# Fitting a nanobody to an OmpR/PhoB-type domain

The surface this nanobody covers is a patch of helices and adjoining loops on an OmpR/PhoB-type domain-containing protein from Nesterenkonia. It mixes hydrophobic side chains with polar ones and exposed backbone. All structures and binding effects described here come from computation, not measurement.

Target sequence: MTETAPEVADDDYSLSMRTRSGELEIVGNEVRLPEPHQEPIRLAPGPLALMRVLVKAQGAVLSRNHLLTVLPHCGSEHALEMWVSRLRRSLPDPEMVKTVVKRGYRLAV

Starting nanobody: QLQLVESGGGLVQAGGSMRLSCAASRNITSYYSGWHRQAPGKQRELVAKIHGRSTEYADSVKGRFTISRDNTKNTVYLQMNSLKVEDTAVYYCAAASLLLKEVYWGQGTQVTVSS

This is the structural model for those sequences.
């Protein structure tokens, strides 16, 4: 049960996903990568919401319309494209967020 | 498995009103729910979405359309007022759980707005 906005549940505060290099973790607004000496990455609300959804999907492809249904304050494909671009720029490897042509987006880690 | 059944579409004159309903086969209180539409030759686009008490609308429908939900009937509504010819489309109901494993879609209902 979230203690804040209805679009964020308390059990979604901390998320993790297995990667090639270890565990990727999101705690609050920070992405913690498993690579040694990598600084945590603080995300703005839009890119954070997108990243959380991609981690919940555990590498599965989420369609654009699926993402538009679940992402707060993201109401158009243009807005979604902007969020994807901002997330890619925040990550040390933009290839972590893959566009799967005609299907959607996934986290490739 | 969640099933969604839309109803309420049809033919309406420009300036008129129409209410779409989306009946879910089980409780969807915790779900992200929304209405999307697809006009001929265009991509499907979000119209309105609801989760908890939060509602959001596409700019093109803001002020004219209202999304609501009756959790006791497991039903999501789209009230469409001041309809325009450009609102003509197949309207689809969508629901996704907080686990984000799948999105569920209805089969769509045609809305045709004539001048």
């Amino acid at each position: 049960m979230t203690e804040t906005a209805p679009e964020v549940a308390d059990d979604d505060y901390s998320l993790s996903m297995r990667t090639r290099s270890g565990e990727l973790e999101i705690v609050g607004n920070e992405v913690r990568l498993p690579e040694p000496h990598q600084e945590p990455i603080r995300l703005a609300p839009g890119p954070l919401a997108l990243m959380r959804v991609l981690v919940k999907a555990q590498g599965a492809v989420l369609s654009r319309n699926h993402l538009l249904t679940v992402l707060p304050h993201c109401g158009s494909e243009h807005a979604l494209e902007m969020w994807v671009s901002r997330l890619r720029r925040s990550l040390p490897d933009p290839e972590m967020v893959k566009t799967v042509v005609k299907r959607g987006y996934r986290l490739a880690v | 498995q969640l099933q969604l059944v839309e109803s309420g579409g049809g033919l309406v004159q420009a300036g008129g009103s129409m209410r779409l309903s989306c009946a879910a086969s089980r409780n969807i209180t915790s779900y992200y729910s929304g209405w999307h539409r697809q006009a001929p030759g265009k991509q499907r686009e979000l119209v309105a979405k609801i989760h908890g008490r939060s509602t959001e609308y596409a700019d093109s429908v803001k002020g004219r359309f209202t999304i609501s939900r009756d959790n006791t009937k497991n039903t999501v509504y789209l009230q469409m007022n001041s309809l325009k010819v450009e609102d003509t489309a197949v309207y689809y109901c969508a629901a996704a759980s907080l686990l984000l494993k799948e999105v569920y879609w209805g089969q769509g209902t045609q809305v045709t707005v004539s001048s």

Numbering runs sequentially along each chain, with no antibody scheme. At the start, the binder's Y32 in CDR1 rests on target V70. In CDR2, K49 hydrogen bonds to the backbone of target L68, L71 and C74, while E56 meets target P72 and H73. In CDR3, L100 lies against target V53, K56 and V70, and V103 against target H66. Framework residues H36, L46 and W105 complete the interface. Each mutant is made from, and compared with, the best design so far, called the parent.

1. What happens with L to E at position 99 and V to T at position 103? Result: predicted affinity is much higher. In CDR3, L99 only grazes target K56, whereas E99 forms a salt bridge with it. T103 replaces valine's packing on target H66 with a hydrogen bond, and the binder's L100 backbone also bonds to that histidine. Both substitutions give polar groups a partner, so either could contribute. This mutant becomes the parent.

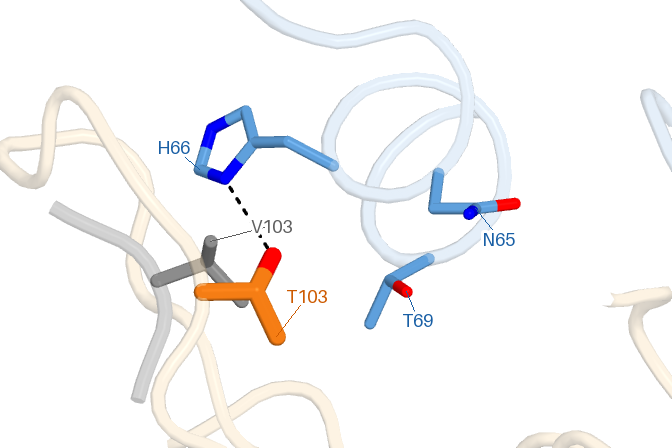
V to T at position 103, with the old side chain in gray, the new one in orange and target N65, H66 and T69 in blue. Throughout, dashed lines are the polar contacts of just the one model drawn; the discussion ignores those that don't recur across predictions.

2. How do E to T at position 56 and L to W at position 98 fare? Result: the mutant ranks lower. T56 keeps the bond to the target H73 backbone, but its packing moves from target P72 to H73. In CDR3, the parent's L98 rests on target K56 and V70, while tryptophan only brushes target R52 and K56, so its bulk appears to add little useful contact.

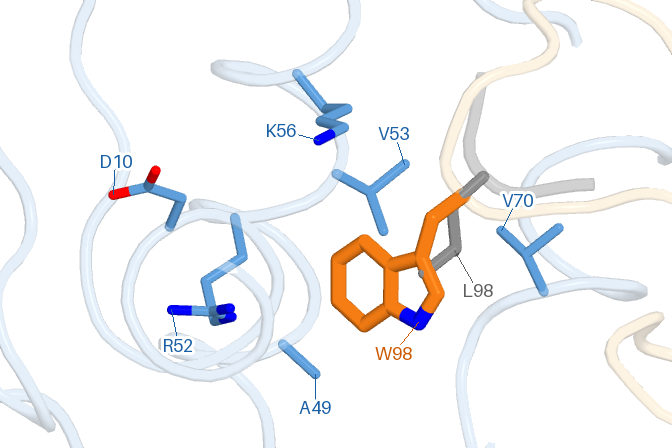
L to W at position 98, near target R52, V53, K56 and V70.

3. What about E to D at position 56 with L to V at position 100? Result: the pair is expected to reduce affinity. The shorter D56 keeps the backbone bond to target H73 and adds a bond and packing with that residue, but leaves target P72. V100 loses the backbone bond to target H66. The losses may outweigh the new contacts.

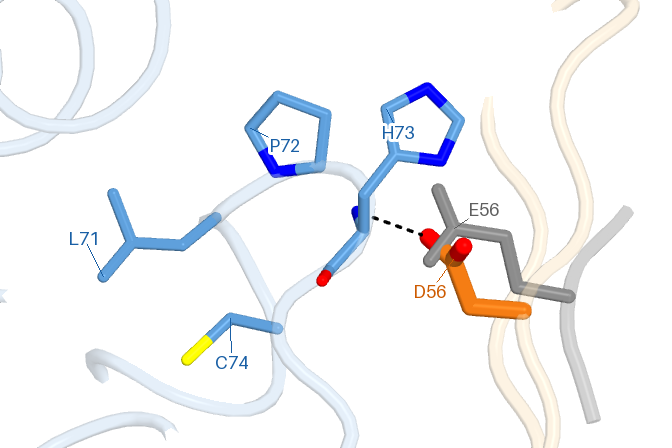
E to D at position 56, beside target L71, P72, H73 and C74.

4. What follows from L to E at position 100 and T to L at position 103? Result: the calculation favors the pair. L103 gives up the hydrogen bond to target H66 but lies across target N65, H66 and T69, and the binder's A96 now meets that histidine too. E100 loses its backbone bond and hardly touches the target, which suggests, without isolating it, a benefit from broader packing at 103. Both substitutions join E99 in the new parent.

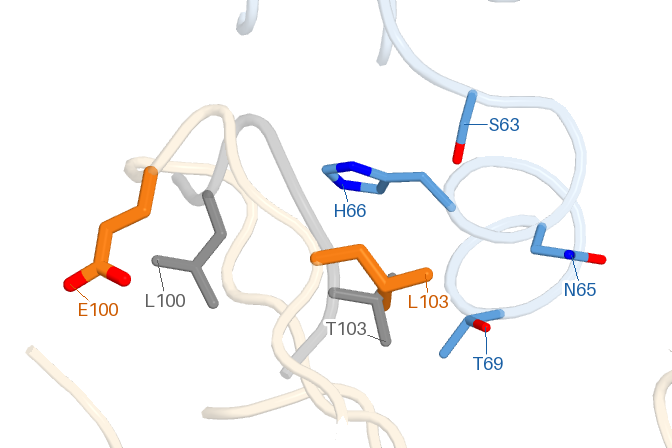
T to L at position 103 and L to E at position 100, with target S63, N65, H66 and T69.

5. How does the design respond to G to S at position 34 and K to P at position 101? Result: predicted affinity is higher. In CDR1, glycine scarcely reaches target T69, whereas serine packs against it and forms a hydrogen bond, although the binder's H36 and L103 lose their contacts with it. K101 lies on target A57 and A60; P101 keeps the latter contact and adds a backbone bond to target H66. Proline may also stiffen CDR3. Both substitutions are carried forward.

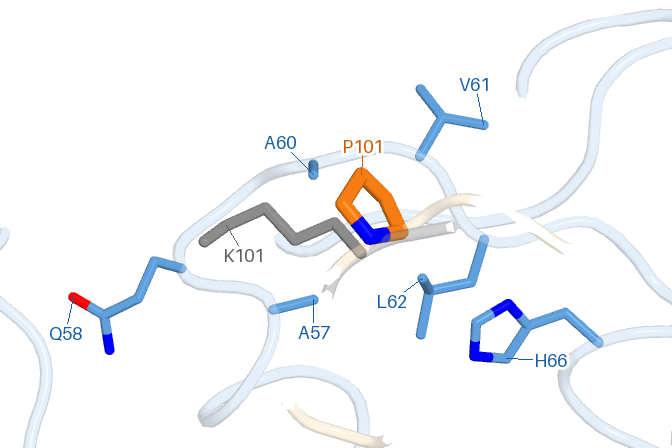
K to P at position 101, near target A57, A60, L62 and H66.

6. What comes of S to T at position 34 and L to G at position 98? Result: this mutant ranks far lower. T34 still touches target T69 but no longer hydrogen bonds to it, perhaps because the added methyl group turns the hydroxyl away. Glycine removes leucine's packing on target K56 and V70 and may loosen CDR3.

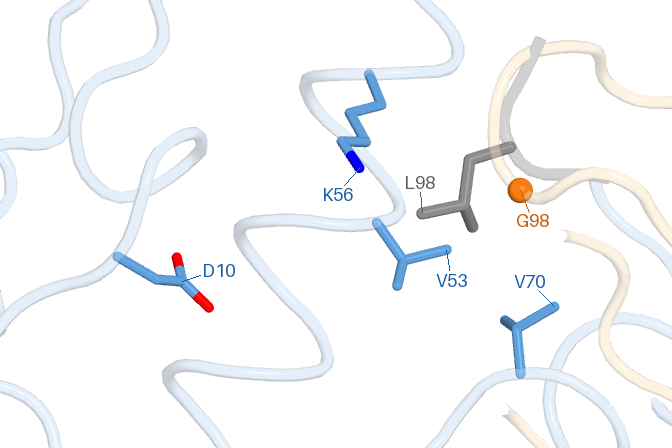
L to G at position 98, with target V53, K56 and V70.

7. Where do P to Y at position 101 and L to Y at position 103 lead? Result: they are strongly disfavored by the calculation. Y101 lies on target K56 and A57, giving up target A60 and the backbone bond to target H66. Y103 adds bonds to target T69 and the target N65 backbone, but the binder's Y32 and A96 lose packing. Two large rings may displace their neighbors.

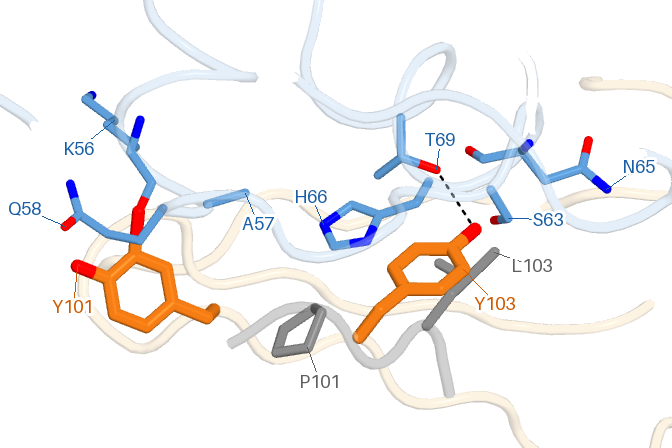
L to Y at position 103 and P to Y at position 101, with target K56, A57, N65, H66 and T69.

8. What is the effect of A to N at position 96 and E to L at position 102? Result: predicted affinity is much lower. N96 adds a hydrogen bond to target H66 and reaches target T69, while position 102 stays at the fringe. The binder's S34 loses its packing on target T69, and P101 its backbone bond. Asparagine may crowd a space that suits alanine.

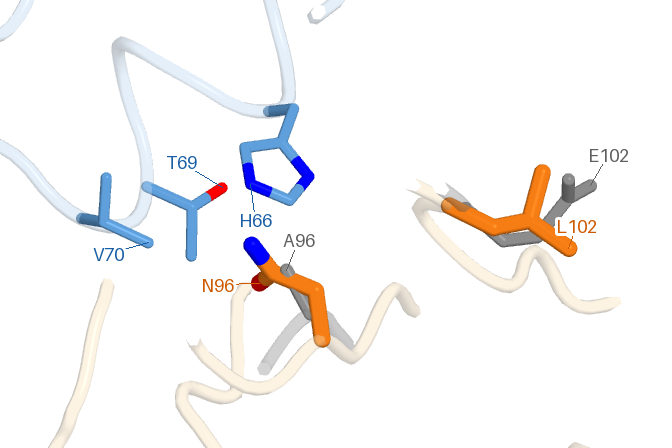
A to N at position 96 and E to L at position 102, near target H66, T69 and V70.

9. How do S to H at position 34 and L to Q at position 98 compare with the parent? Result: they are predicted to be strongly deleterious. The mutant cannot be placed reliably on the target, so its contacts are unknown. Histidine may be too large for serine's spot against target T69, and glutamine puts a polar group where leucine meets target K56 and V70.

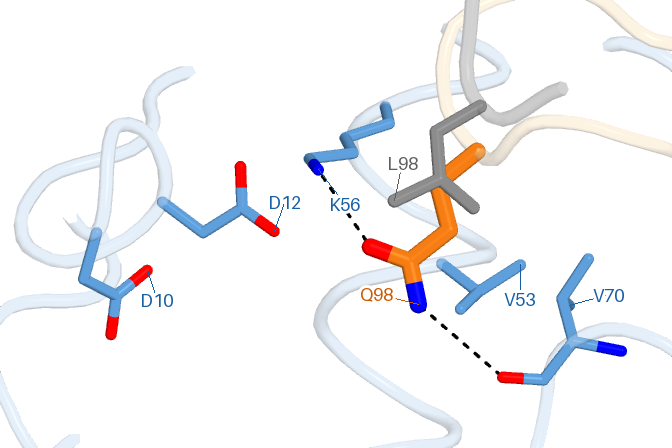
L to Q at position 98, shown with target V53, K56 and V70.

10. What happens with S to G at position 34 and L to F at position 98? Result: the pair is expected to reduce affinity sharply. Glycine gives up serine's bond and packing with target T69, though the binder's H36 regains its own bond there. F98 keeps leucine's partners and adds target V53. The contacts point toward the missing serine, but a cost from phenylalanine cannot be excluded.

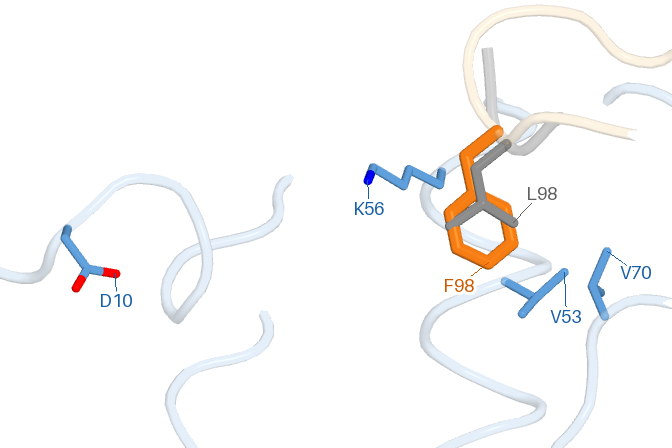
L to F at position 98, beside target V53, K56 and V70.

11. What about Y to P at position 32 with S to R at position 97? Result: the mutant ranks lower. P32 touches target T69 and V70, as tyrosine does, and R97 only skims target H66, like serine. The binder's L98 loses target K56, while L103 gains target T69. These small shifts do not clearly explain the outcome.

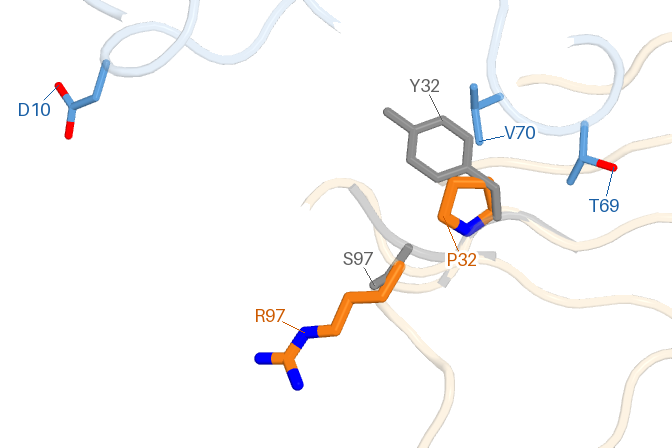
Y to P at position 32 and S to R at position 97, with target D10, T69 and V70.

12. How do Y to I at position 32 and L to V at position 98 fare? Result: the calculation disfavors them. I32 retains contact with target T69 and V70, but the shorter V98 loses target V70 and only grazes target K56. Two smaller side chains may bury less of this patch.

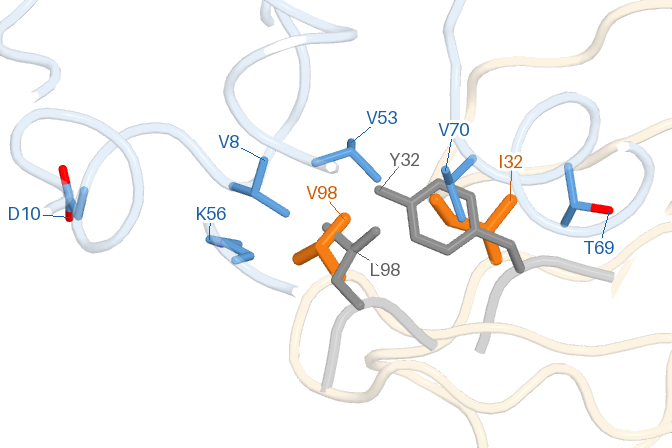
L to V at position 98 and Y to I at position 32, near target V53, K56, T69 and V70.

13. What follows from S to N at position 34 and A to N at position 96? Result: predicted affinity is far lower. No dependable binding arrangement emerges. In the parent, these small residues sit against target T69 and H66, respectively, so crowding by the larger amides is a plausible reading.

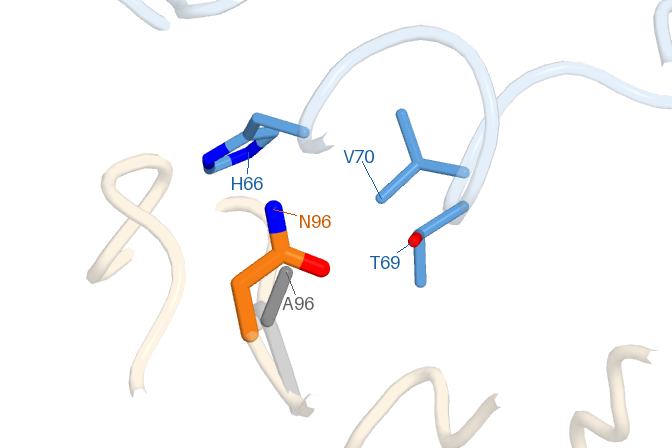
A to N at position 96, with the mutant laid onto the parent's pose beside target H66, T69 and V70.

14. What is the effect of Y to R at position 32 and E to R at position 56? Result: the pair is predicted to be strongly deleterious. R32 keeps tyrosine's partners and adds a bond to the target V70 backbone. R56 keeps the backbone bond to target H73 but packs there instead of on target P72. The contacts hardly explain so large a drop, though the added positive charge may matter.

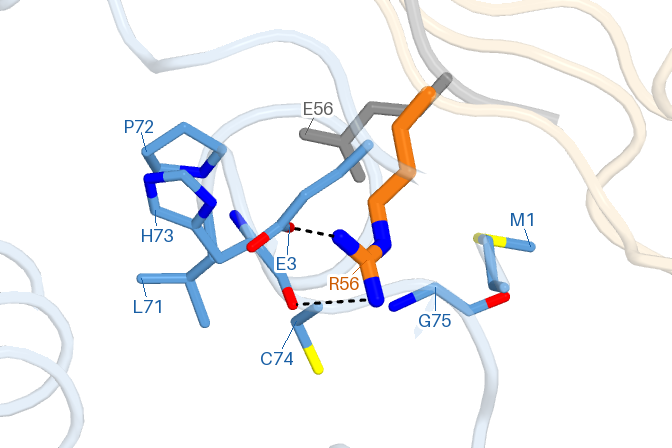
E to R at position 56, near target P72, H73, C74 and G75.

15. Where do Y to V at position 32 and E to Y at position 56 lead? Result: the mutant ranks much lower. The binder shifts, with V32 moving from target T69 and V70 to P72, and Y56 from target P72 and H73 to G75 and S76. The binder's S34 and H36 lose their contacts, and new packing of its H51 and L98 on target P72 apparently fails to compensate.

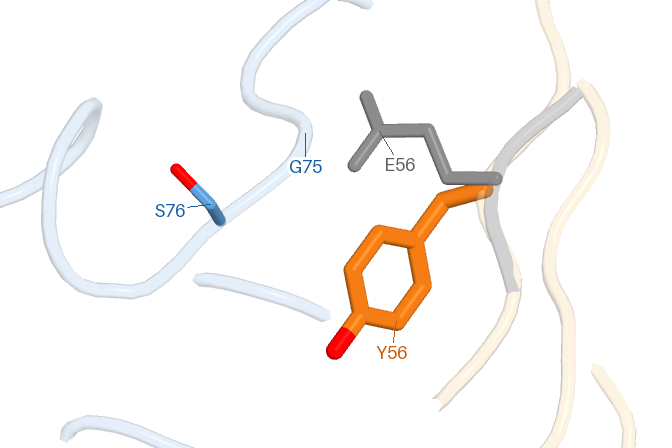
E to Y at position 56, with the parent laid onto the mutant's pose beside target G75 and S76.

16. What comes of L to E at position 98 and E to L at position 102? Result: the pair is predicted to be about neutral. E98 loses leucine's packing and only brushes target K56, and position 102 remains marginal. The binder's Y32 loses target T69 and P101 its backbone bond, while H36 and L103 regain contact with target T69. These changes may cancel, and the parent is kept.

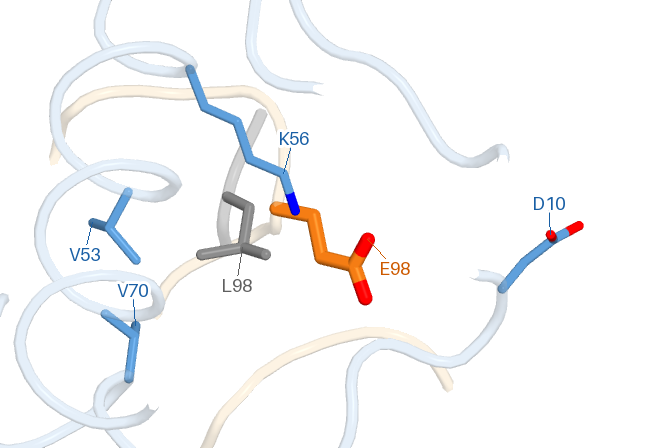
L to E at position 98, with target V53, K56 and V70.

17. How does the design respond to S to D at position 97 and P to V at position 101? Result: predicted affinity is essentially unchanged. S97 barely reaches target H66, and D97 has no lasting contact. V101 preserves proline's contact with target A60 and backbone bond to target H66, adding target A57 and L62 without evident benefit. The parent stays.

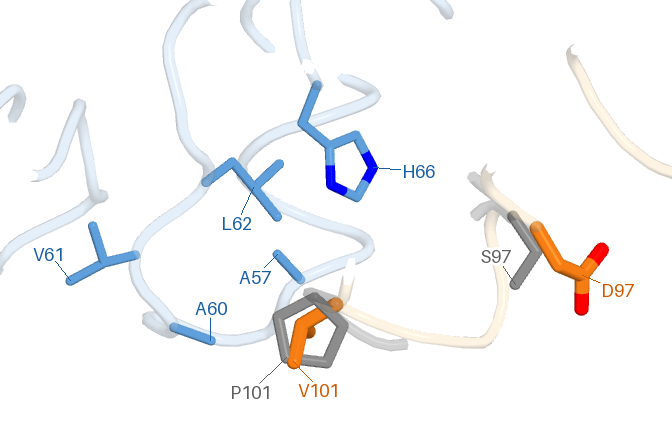
P to V at position 101 and S to D at position 97, near target A57, A60, L62 and H66.

The best design overall is mutant 5, which ranks far higher than the start and has a confidently predicted interface. It carries G to S at position 34, L to E at positions 99 and 100, K to P at position 101 and V to L at position 103.

Final nanobody: QLQLVESGGGLVQAGGSMRLSCAASRNITSYYSSWHRQAPGKQRELVAKIHGRSTEYADSVKGRFTISRDNTKNTVYLQMNSLKVEDTAVYYCAAASLEEPELYWGQGTQVTVSS

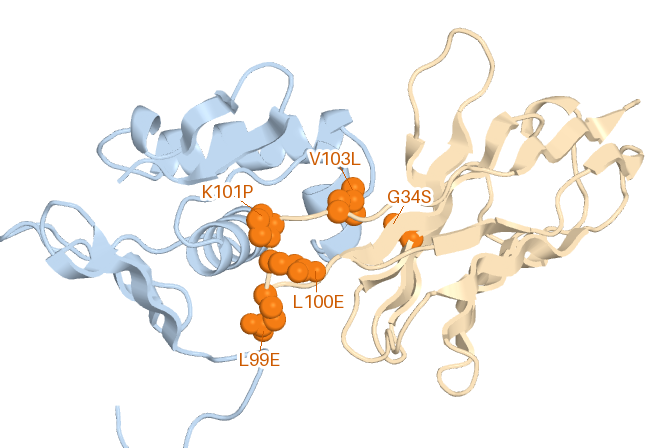
The final complex, with the target in pale blue, the binder in pale orange and side chains that differ from the start as orange spheres.

What does this target want from a binder? The substitutions come in pairs, so preferences at single positions are inferences. Around target N65, H66 and T69, the predictions favor a small hydrogen-bonding serine at binder position 34, a compact alanine at 96 and a leucine at 103. Proline or valine suits 101, lying on target A60 with its backbone bonded to target H66. Glutamate at 99 accompanies a large predicted gain, although its salt bridge is not among the final design's main contacts.

The predictions also favor keeping tyrosine at 32, over target T69 and V70, and glutamate at 56, the only residue tried there that packs against target P72. Leucine is a sound choice at 98, though glutamate is tolerated alongside leucine at 102. The binder's K49 bonds to the target backbone, with H36, L46 and W105 packing alongside, but none of these is varied. The calculations disfavor designs that enlarge or remove the side chain at 34, enlarge 96, put tyrosines at both 101 and 103, or put arginines at both 32 and 56, even when new hydrogen bonds appear.